How does a small protein grip a surface that mixes charged side chains, exposed loop backbone and nonpolar patches? Polar groups need partners to replace the water they lose, while nonpolar ones need a close fit. Our site belongs to a mannosyl-glycoprotein endo-beta-N-acetylglucosamidase-like domain-containing protein from Eubacteriales.

The target sequence is: METDKPEPAEGIYTPSVQEMIVRACREHDIEPDIPLAIARLETGNFTSAAFTECNNVGGMSVDEVPITYDSLEDGVDAFVGNLARNYFGKGYDDVEKISKKYCPVNAEAWAEAVQELMREENEL

The starting design, a 63-residue minibinder, is: DEEIEKYAEREFERIRKRLEKKFPNAEIKGMWVIDEDDPNIIWYFFAIFKDGKWYPKRFLSIV

In silico complex, binder last:
Amino acid sequence: METDKPEPAEGIYTPSVQEMIVRACREHDIEPDIPLAIARLETGNFTSAAFTECNNVGGMSVDEVPITYDSLEDGVDAFVGNLARNYFGKGYDDVEKISKKYCPVNAEAWAEAVQELMREENEL
Amino acid sequence: DEEIEKYAEREFERIRKRLEKKFPNAEIKGMWVIDEDDPNIIWYFFAIFKDGKWYPKRFLSIV
Repeated sequence: METDKPEPAEGIYTPSVQEMIVRACREHDIEPDIPLAIARLETGNFTSAAFTECNNVGGMSVDEVPITYDSLEDGVDAFVGNLARNYFGKGYDDVEKISKKYCPVNAEAWAEAVQELMREENEL
Repeated sequence: DEEIEKYAEREFERIRKRLEKKFPNAEIKGMWVIDEDDPNIIWYFFAIFKDGKWYPKRFLSIV
């Protein structure tokens, strides 16, 4: 119910990283289940230094420096955009296919970890 | 070409040694590949095993 409203409280609603990932996936027309699980894996459930200090969701570095984004939203957009363009958009659209390009050095274990995180997410 | 591959091998070894110093008691596996679309992009993939867990790392160079 909308009425004459007071001035809004100081502050801006800040979506969770999960909400940001879902919104970015929607913008790219991809399902968020795999991207959410990858982000959890690559950040150690959002505890890694690259995530907390650099807004880096995908664990990517250029010249050994974690890519630093100006905001978490920018980091999420880059992470999801990369998945959309270079994975889903090129037919790497399931966890096994993605693992062979995303983590070829240990693809089977990576894929199992992603799938386990996806199963945990569906149980909630 | 061979020049890019020599660069990739040298950079891969340099990164691996730095990771070994940063994680001295960890087992580290790694590999490098040239990007499938842009031959000026080199990817370096690592897996760091410590404390019964493992952590992926990935780097790139633009040459």

All structures and binding outcomes here are computed, and none has been measured. Each variant is made from, and compared with, the best binder so far, called the parent.

Binder Phe45, in the second strand, rests on target Tyr102, Pro104 and Val105, while Trp54, in the third, meets target Cys103, Asn106, Ala109 and Trp110. How would you rate Phe45Ile with Trp54Tyr: helpful, harmful or neutral? The pair is predicted to hurt badly. No reliable complex emerges. Smaller side chains may cover this patch poorly, though neither change can be blamed alone.

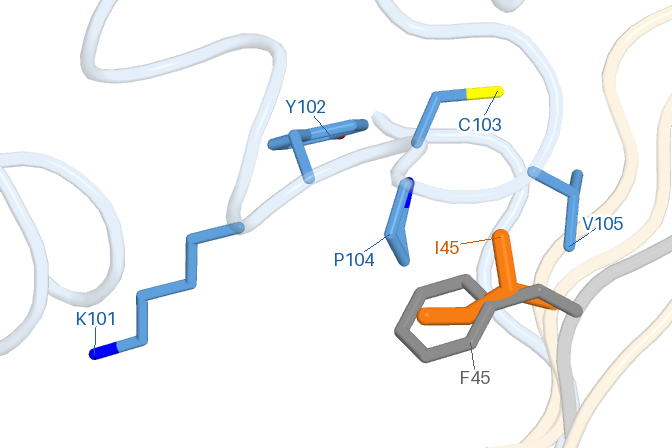
Phe45Ile near target Tyr102, Pro104 and Val105, with the old side chain gray, the new one orange and target residues blue. These views use one predicted model apiece and draw its polar contacts as dashes; the description keeps to bonds found in a majority of the models.

Asp37, in a binder loop, forms a salt bridge with target Lys90. Does Asp37Ile compromise recognition of the target? Yes, predicted recognition suffers. The binder's placement becomes uncertain, plausibly because isoleucine offers the lysine no countercharge.

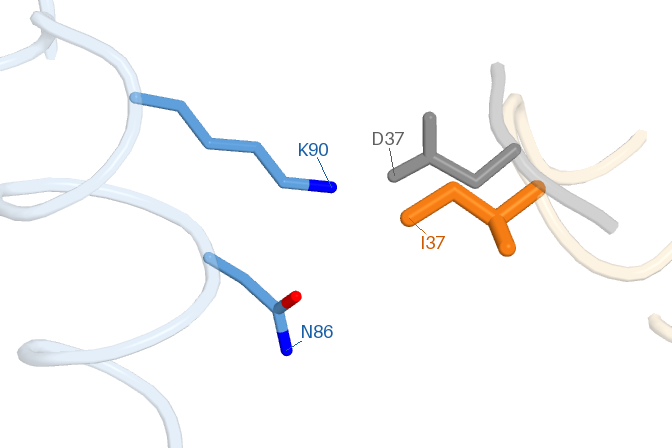
Asp37Ile beside target Asn86 and Lys90.

Binder Phe45 lies against the target's Pro104 patch, and third-strand Phe59 against target Ser61 and Glu64. Is complex formation favoured or disfavoured by Phe45Met with Phe59Tyr? It is disfavoured in the prediction. With no dependable arrangement to inspect, we can suspect either the lost ring or the added hydroxyl.

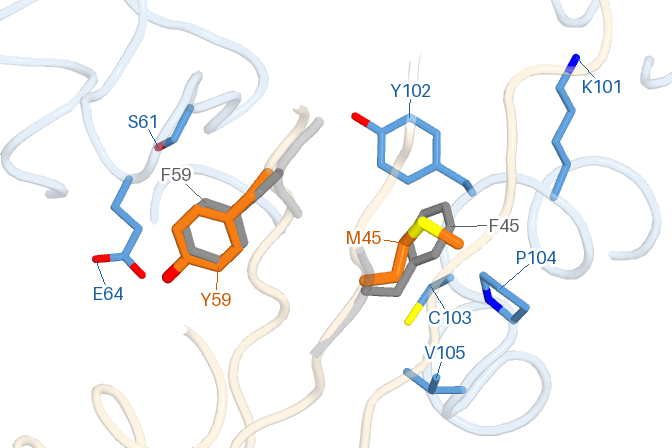
Phe45Met and Phe59Tyr with target Ser61, Glu64 and Lys101 through Val105.

Met31, in the binder's first strand, touches target Pro104 and Val105. Does Met31Phe help, hurt or make no difference? It hurts predicted binding severely. No clear binding mode remains, and perhaps a rigid ring cannot fit where flexible methionine does.

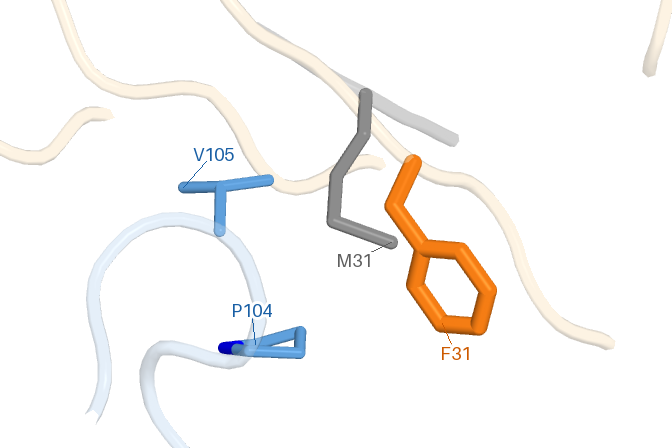
Met31Phe beside target Pro104 and Val105.

Arg18, on the binder's helix, leans on target Glu64 and pairs with its charge, while first-strand Lys29 grazes target Val105. Does Arg18Met with Lys29Ser compromise recognition? Yes, it is computed to be poorer. The complex is no longer well defined. Losing the salt bridge is a reasonable suspect, but the changes are not separated.

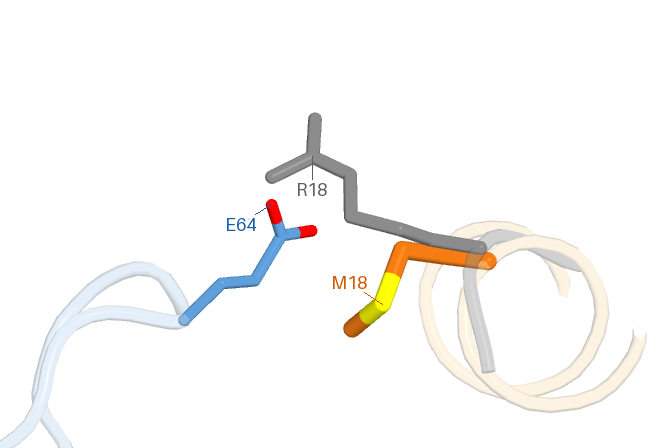
Arg18Met beside target Glu64.

Binder Arg58, in the third strand, forms a salt bridge with target Glu42, hydrogen-bonds to the backbone of target Gly58 and Tyr102, and lies against that tyrosine. Its own backbone pairs with target Ser61. Is complex formation favoured or disfavoured by Arg58Gln? The calculation strongly disfavours it. No trustworthy placement survives, probably because shorter, neutral glutamine cannot reproduce arginine's reach, charge and hydrogen bonding.

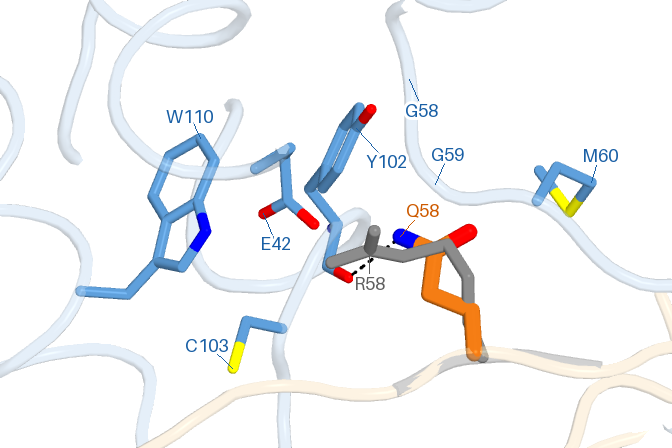
Arg58Gln among target Glu42, Gly58 and Tyr102.

Binder Glu36, in a loop, hydrogen-bonds to target Tyr92 and pairs with target Lys101, while Arg58 holds the network just described. How would you rate Glu36Lys with Arg58Ser? They are expected to hurt greatly. The bound geometry is unresolved, but serine probably falls short of arginine's partners, and the new lysine may repel the target's Lys101.

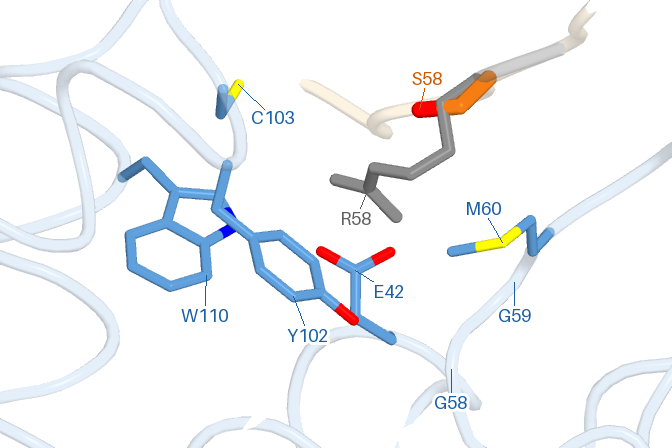
Arg58Ser, laid onto the parent's pose, near target Glu42, Gly58 and Tyr102.

Leu19, on the binder's helix, has no consistent target contact, and Lys29 only brushes target Val105. Does Leu19His with Lys29Arg compromise recognition? No, predicted recognition improves, and this variant becomes the parent. His19 also lacks a steady partner, and Arg29 skims target Val105 and Asn106. Elsewhere, binder Glu36 gains a salt bridge to target Lys90, while binder Arg18 loses its packing against target Glu64. These contacts do not clearly explain the gain.

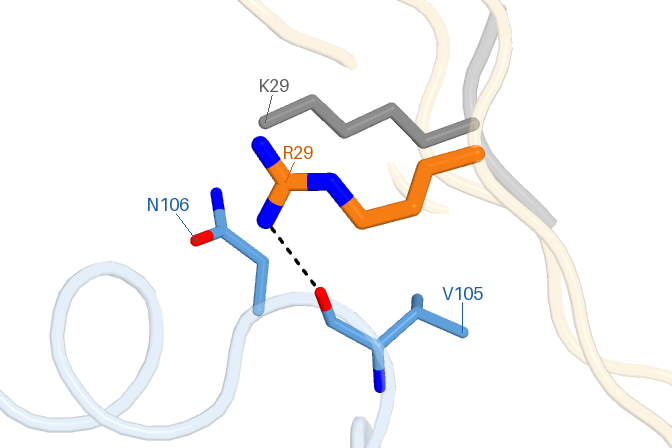
Lys29Arg beside target Val105 and Asn106.

Ile15, on the binder's helix, sits against target Glu64, and Arg29 lightly touches target Val105 and Asn106. Is complex formation favoured or disfavoured by Ile15Val with Arg29Glu? It is favoured in the model, and both changes are carried forward. Val15 keeps the Glu64 contact and Glu29 grazes Val105. Binder Ala47 now meets target Val105 in place of binder Phe45, binder Phe59 reaches target Asp63, and binder Arg58 shifts a hydrogen bond from target Gly58 to Gly59. The interface may be settling differently, through either change or both.

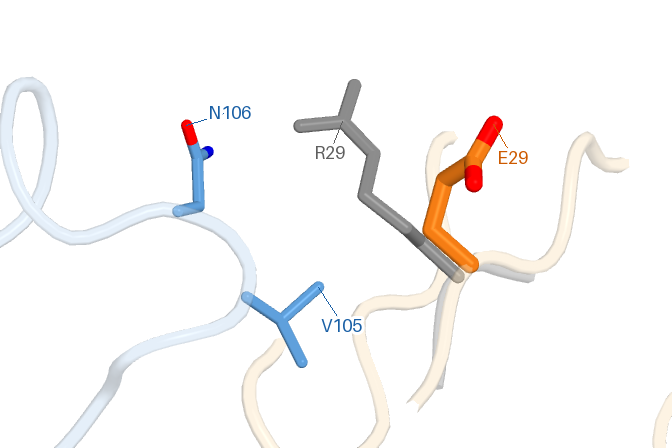
Arg29Glu beside target Val105 and Asn106.

Binder Arg58 now engages target Glu42, Gly59, Met60 and Tyr102, while its neighbour Phe59 covers target Ser61, Asp63 and Glu64. Is Arg58Phe with Phe59Tyr helpful, harmful or neutral? It is very harmful to predicted binding. No convincing complex forms in the model. Phenylalanine's lack of charge and side-chain hydrogen bonds is a likely cause, although the tyrosine may contribute.

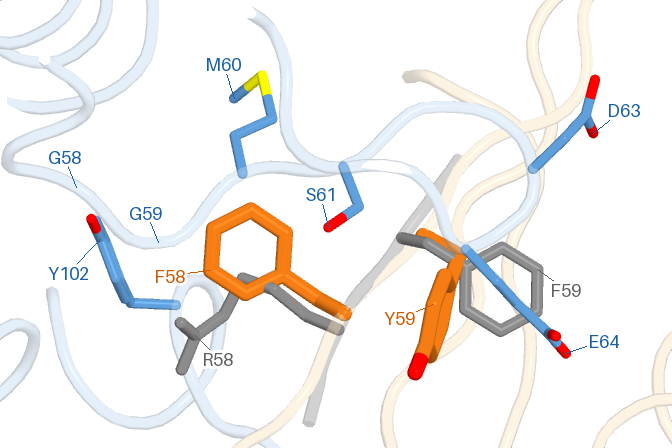
Arg58Phe and Phe59Tyr near target Gly59, Met60, Ser61, Asp63, Glu64 and Tyr102.

Binder Glu29 just reaches target Val105, and Trp54 spans target Cys103, Asn106, Ala109 and Trp110. Does Glu29Phe with Trp54Tyr compromise recognition? Yes, modelled recognition falls sharply. Phe29 makes only glancing contacts, and Tyr54 keeps just Ala109 and Trp110. Despite some new contacts elsewhere, binder Arg58 loses its links to target Glu42 and Gly59. Both variants containing Tyr54 fare badly, which suggests, without proving, that the larger ring matters.

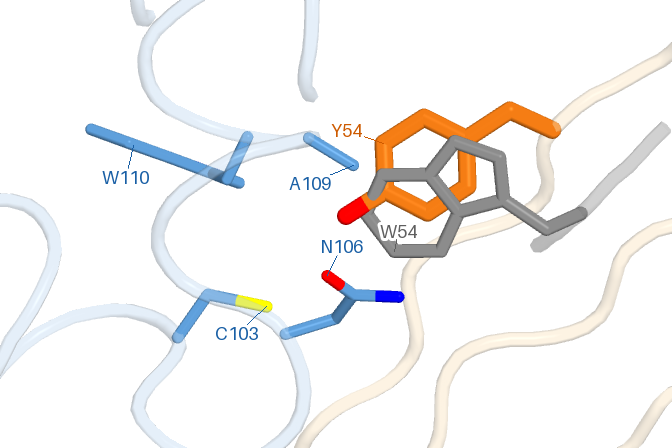
Trp54Tyr with target Cys103, Asn106, Ala109 and Trp110.

Binder Arg18 pairs with target Glu64, and Glu29 sits at the edge of target Val105. Is complex formation favoured or disfavoured by Arg18Gln with Glu29Ser? It is predicted to be heavily disfavoured. Gln18 scarcely reaches Glu64, while Ser29 still brushes Val105. The missing salt bridge is a plausible cause, though binder Phe49 also leaves target Asn106, and binder Arg58 releases target Gly59.

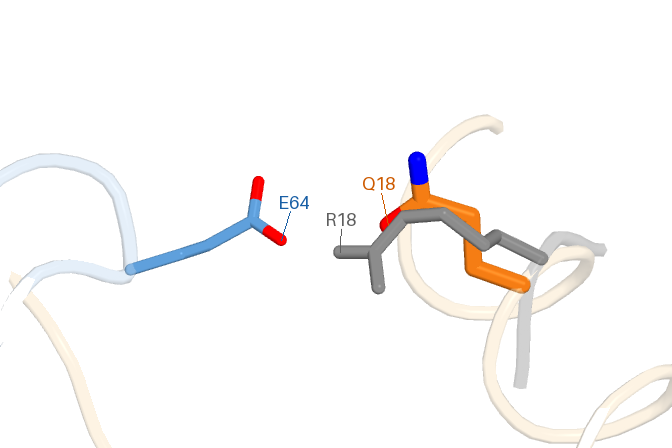
Arg18Gln beside target Glu64.

Binder Met31 contacts target Pro104 and Val105, and Phe45 contacts target Tyr102 and Pro104. How would you rate Met31Arg with Phe45Arg? By computation, they hurt a great deal. The binder finds no reliable position, presumably because burying charges against a largely nonpolar patch is costly.

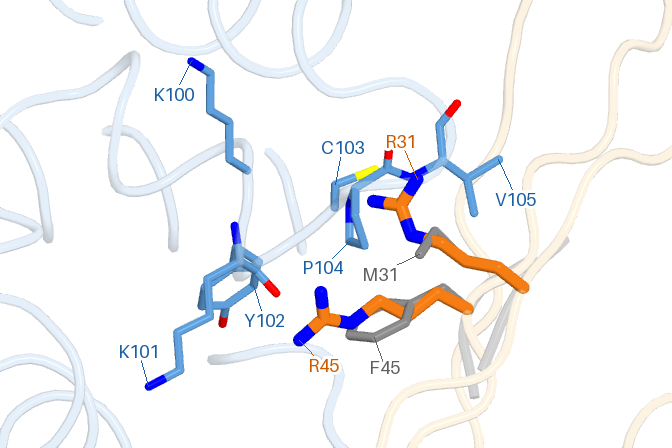
Phe45Arg and Met31Arg, laid onto the parent's pose, beside target Lys100 through Val105.

Consider again binder Arg18, paired with target Glu64, and Phe45, resting on target Tyr102 and Pro104. Does Arg18Asn with Phe45Met compromise recognition? Yes, predicted recognition is much poorer. Asn18 has no lasting contact, and Met45 retains only Pro104. Binder Arg58 also loses contacts with target Glu42, Gly59 and Met60, so the damage may spread beyond the changed positions.

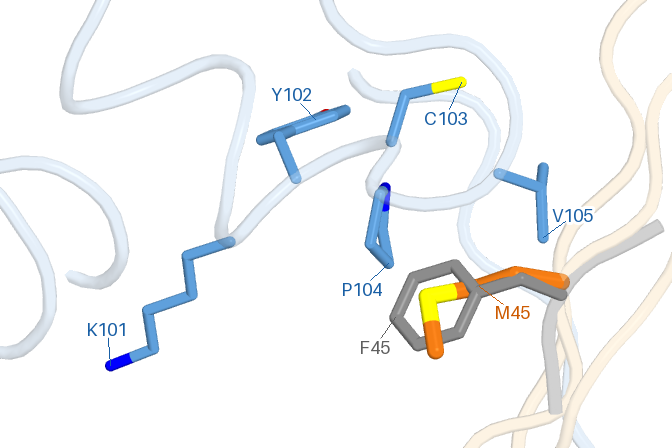
Phe45Met near target Tyr102 and Pro104.

Binder Glu36 pairs with target Lys90 and Lys101 and hydrogen-bonds to target Tyr92, while second-strand Ala47 touches target Val105. Is complex formation favoured or disfavoured by Glu36Arg with Ala47Gly? The model strongly disfavours it. The arrangement becomes uncertain. Arginine may repel the lysines, and glycine may loosen the strand as well as removing a methyl contact.

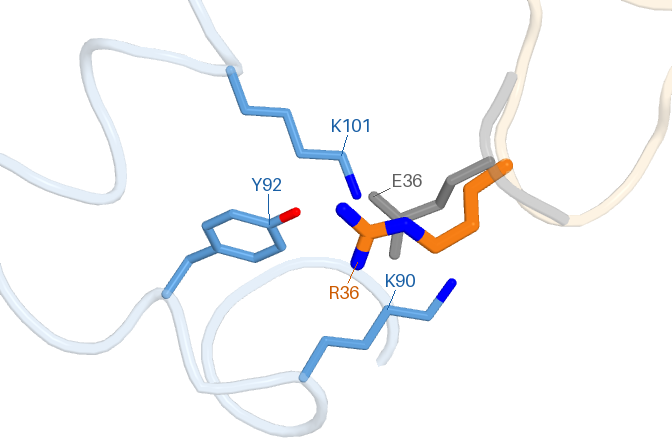
Glu36Arg, laid onto the parent's pose, near target Lys90, Tyr92 and Lys101.

Pro56, in the binder's third strand, makes only faint contact with target Glu42 and Cys103. Does Pro56Phe help, hurt or make no difference? It helps predicted binding, and the change is kept. Phe56 nestles against target Leu41, Cys103, Ala109 and Trp110, probably filling nonpolar space that proline leaves open. Nearby, binder Glu29 gains a hydrogen bond to target Asn106 and binder Phe45 adds target Cys103 and Val105, while binder Ala47, Phe49 and Trp54 give up some packing.

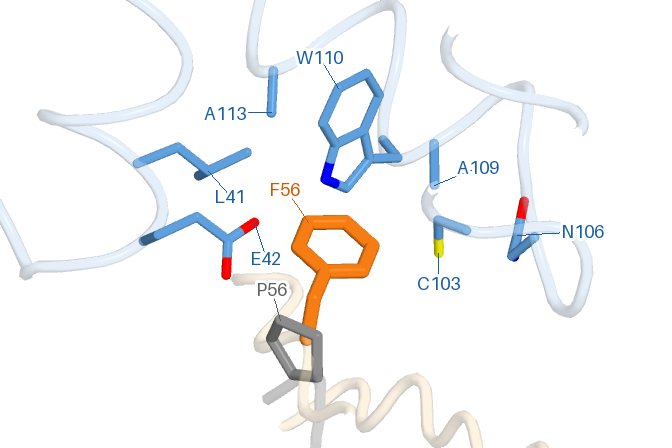
Pro56Phe among target Leu41, Cys103, Ala109 and Trp110.

This variant is the best overall, with far better predicted binding than the start. It carries Ile15Val, Leu19His, Lys29Glu (by way of arginine) and Pro56Phe.

Its sequence is: DEEIEKYAEREFERVRKRHEKKFPNAEIEGMWVIDEDDPNIIWYFFAIFKDGKWYFKRFLSIV

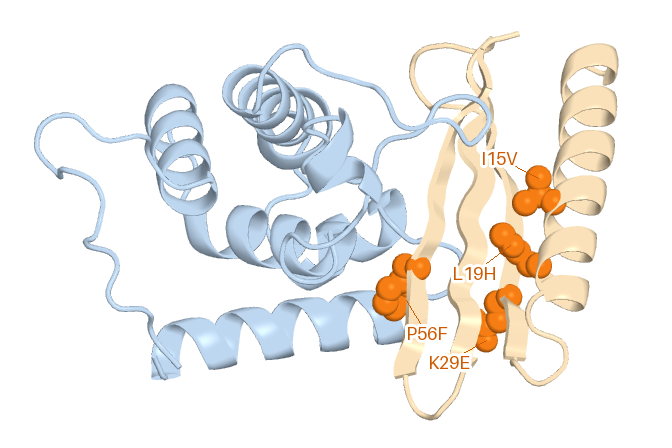
The final complex, with the target pale blue, the binder pale orange and side chains that differ from the start as orange spheres.

What, then, does this target want from a binder? The predictions favour well-fitted nonpolar cover: phenylalanine at binder position 56 against target Leu41, Cys103, Ala109 and Trp110, and methionine at 31 over target Pro104 and Val105. Binder Phe45 and Trp54 also seem worth keeping, although they are only altered alongside other residues.

Among polar groups, the predictions favour arginine at binder position 58, even as its partners shift; in the final model it hydrogen-bonds to target Tyr87 and Tyr102. They also favour complementary charges, with binder Asp37 and probably Glu36 facing the target's lysines, and probably Arg18 facing target Glu64. Binder Arg14 pairs with that glutamate too, and the backbone of binder Leu60 bonds to target Ser61 and Asp63, but neither position is tested.

The predictions argue against replacing binder Arg58, removing or reversing those charge pairs, and putting charge on the target's Pro104 patch. Nor do they reward bulk everywhere: phenylalanine improves modelled binding at binder position 56 and sharply worsens it at 31.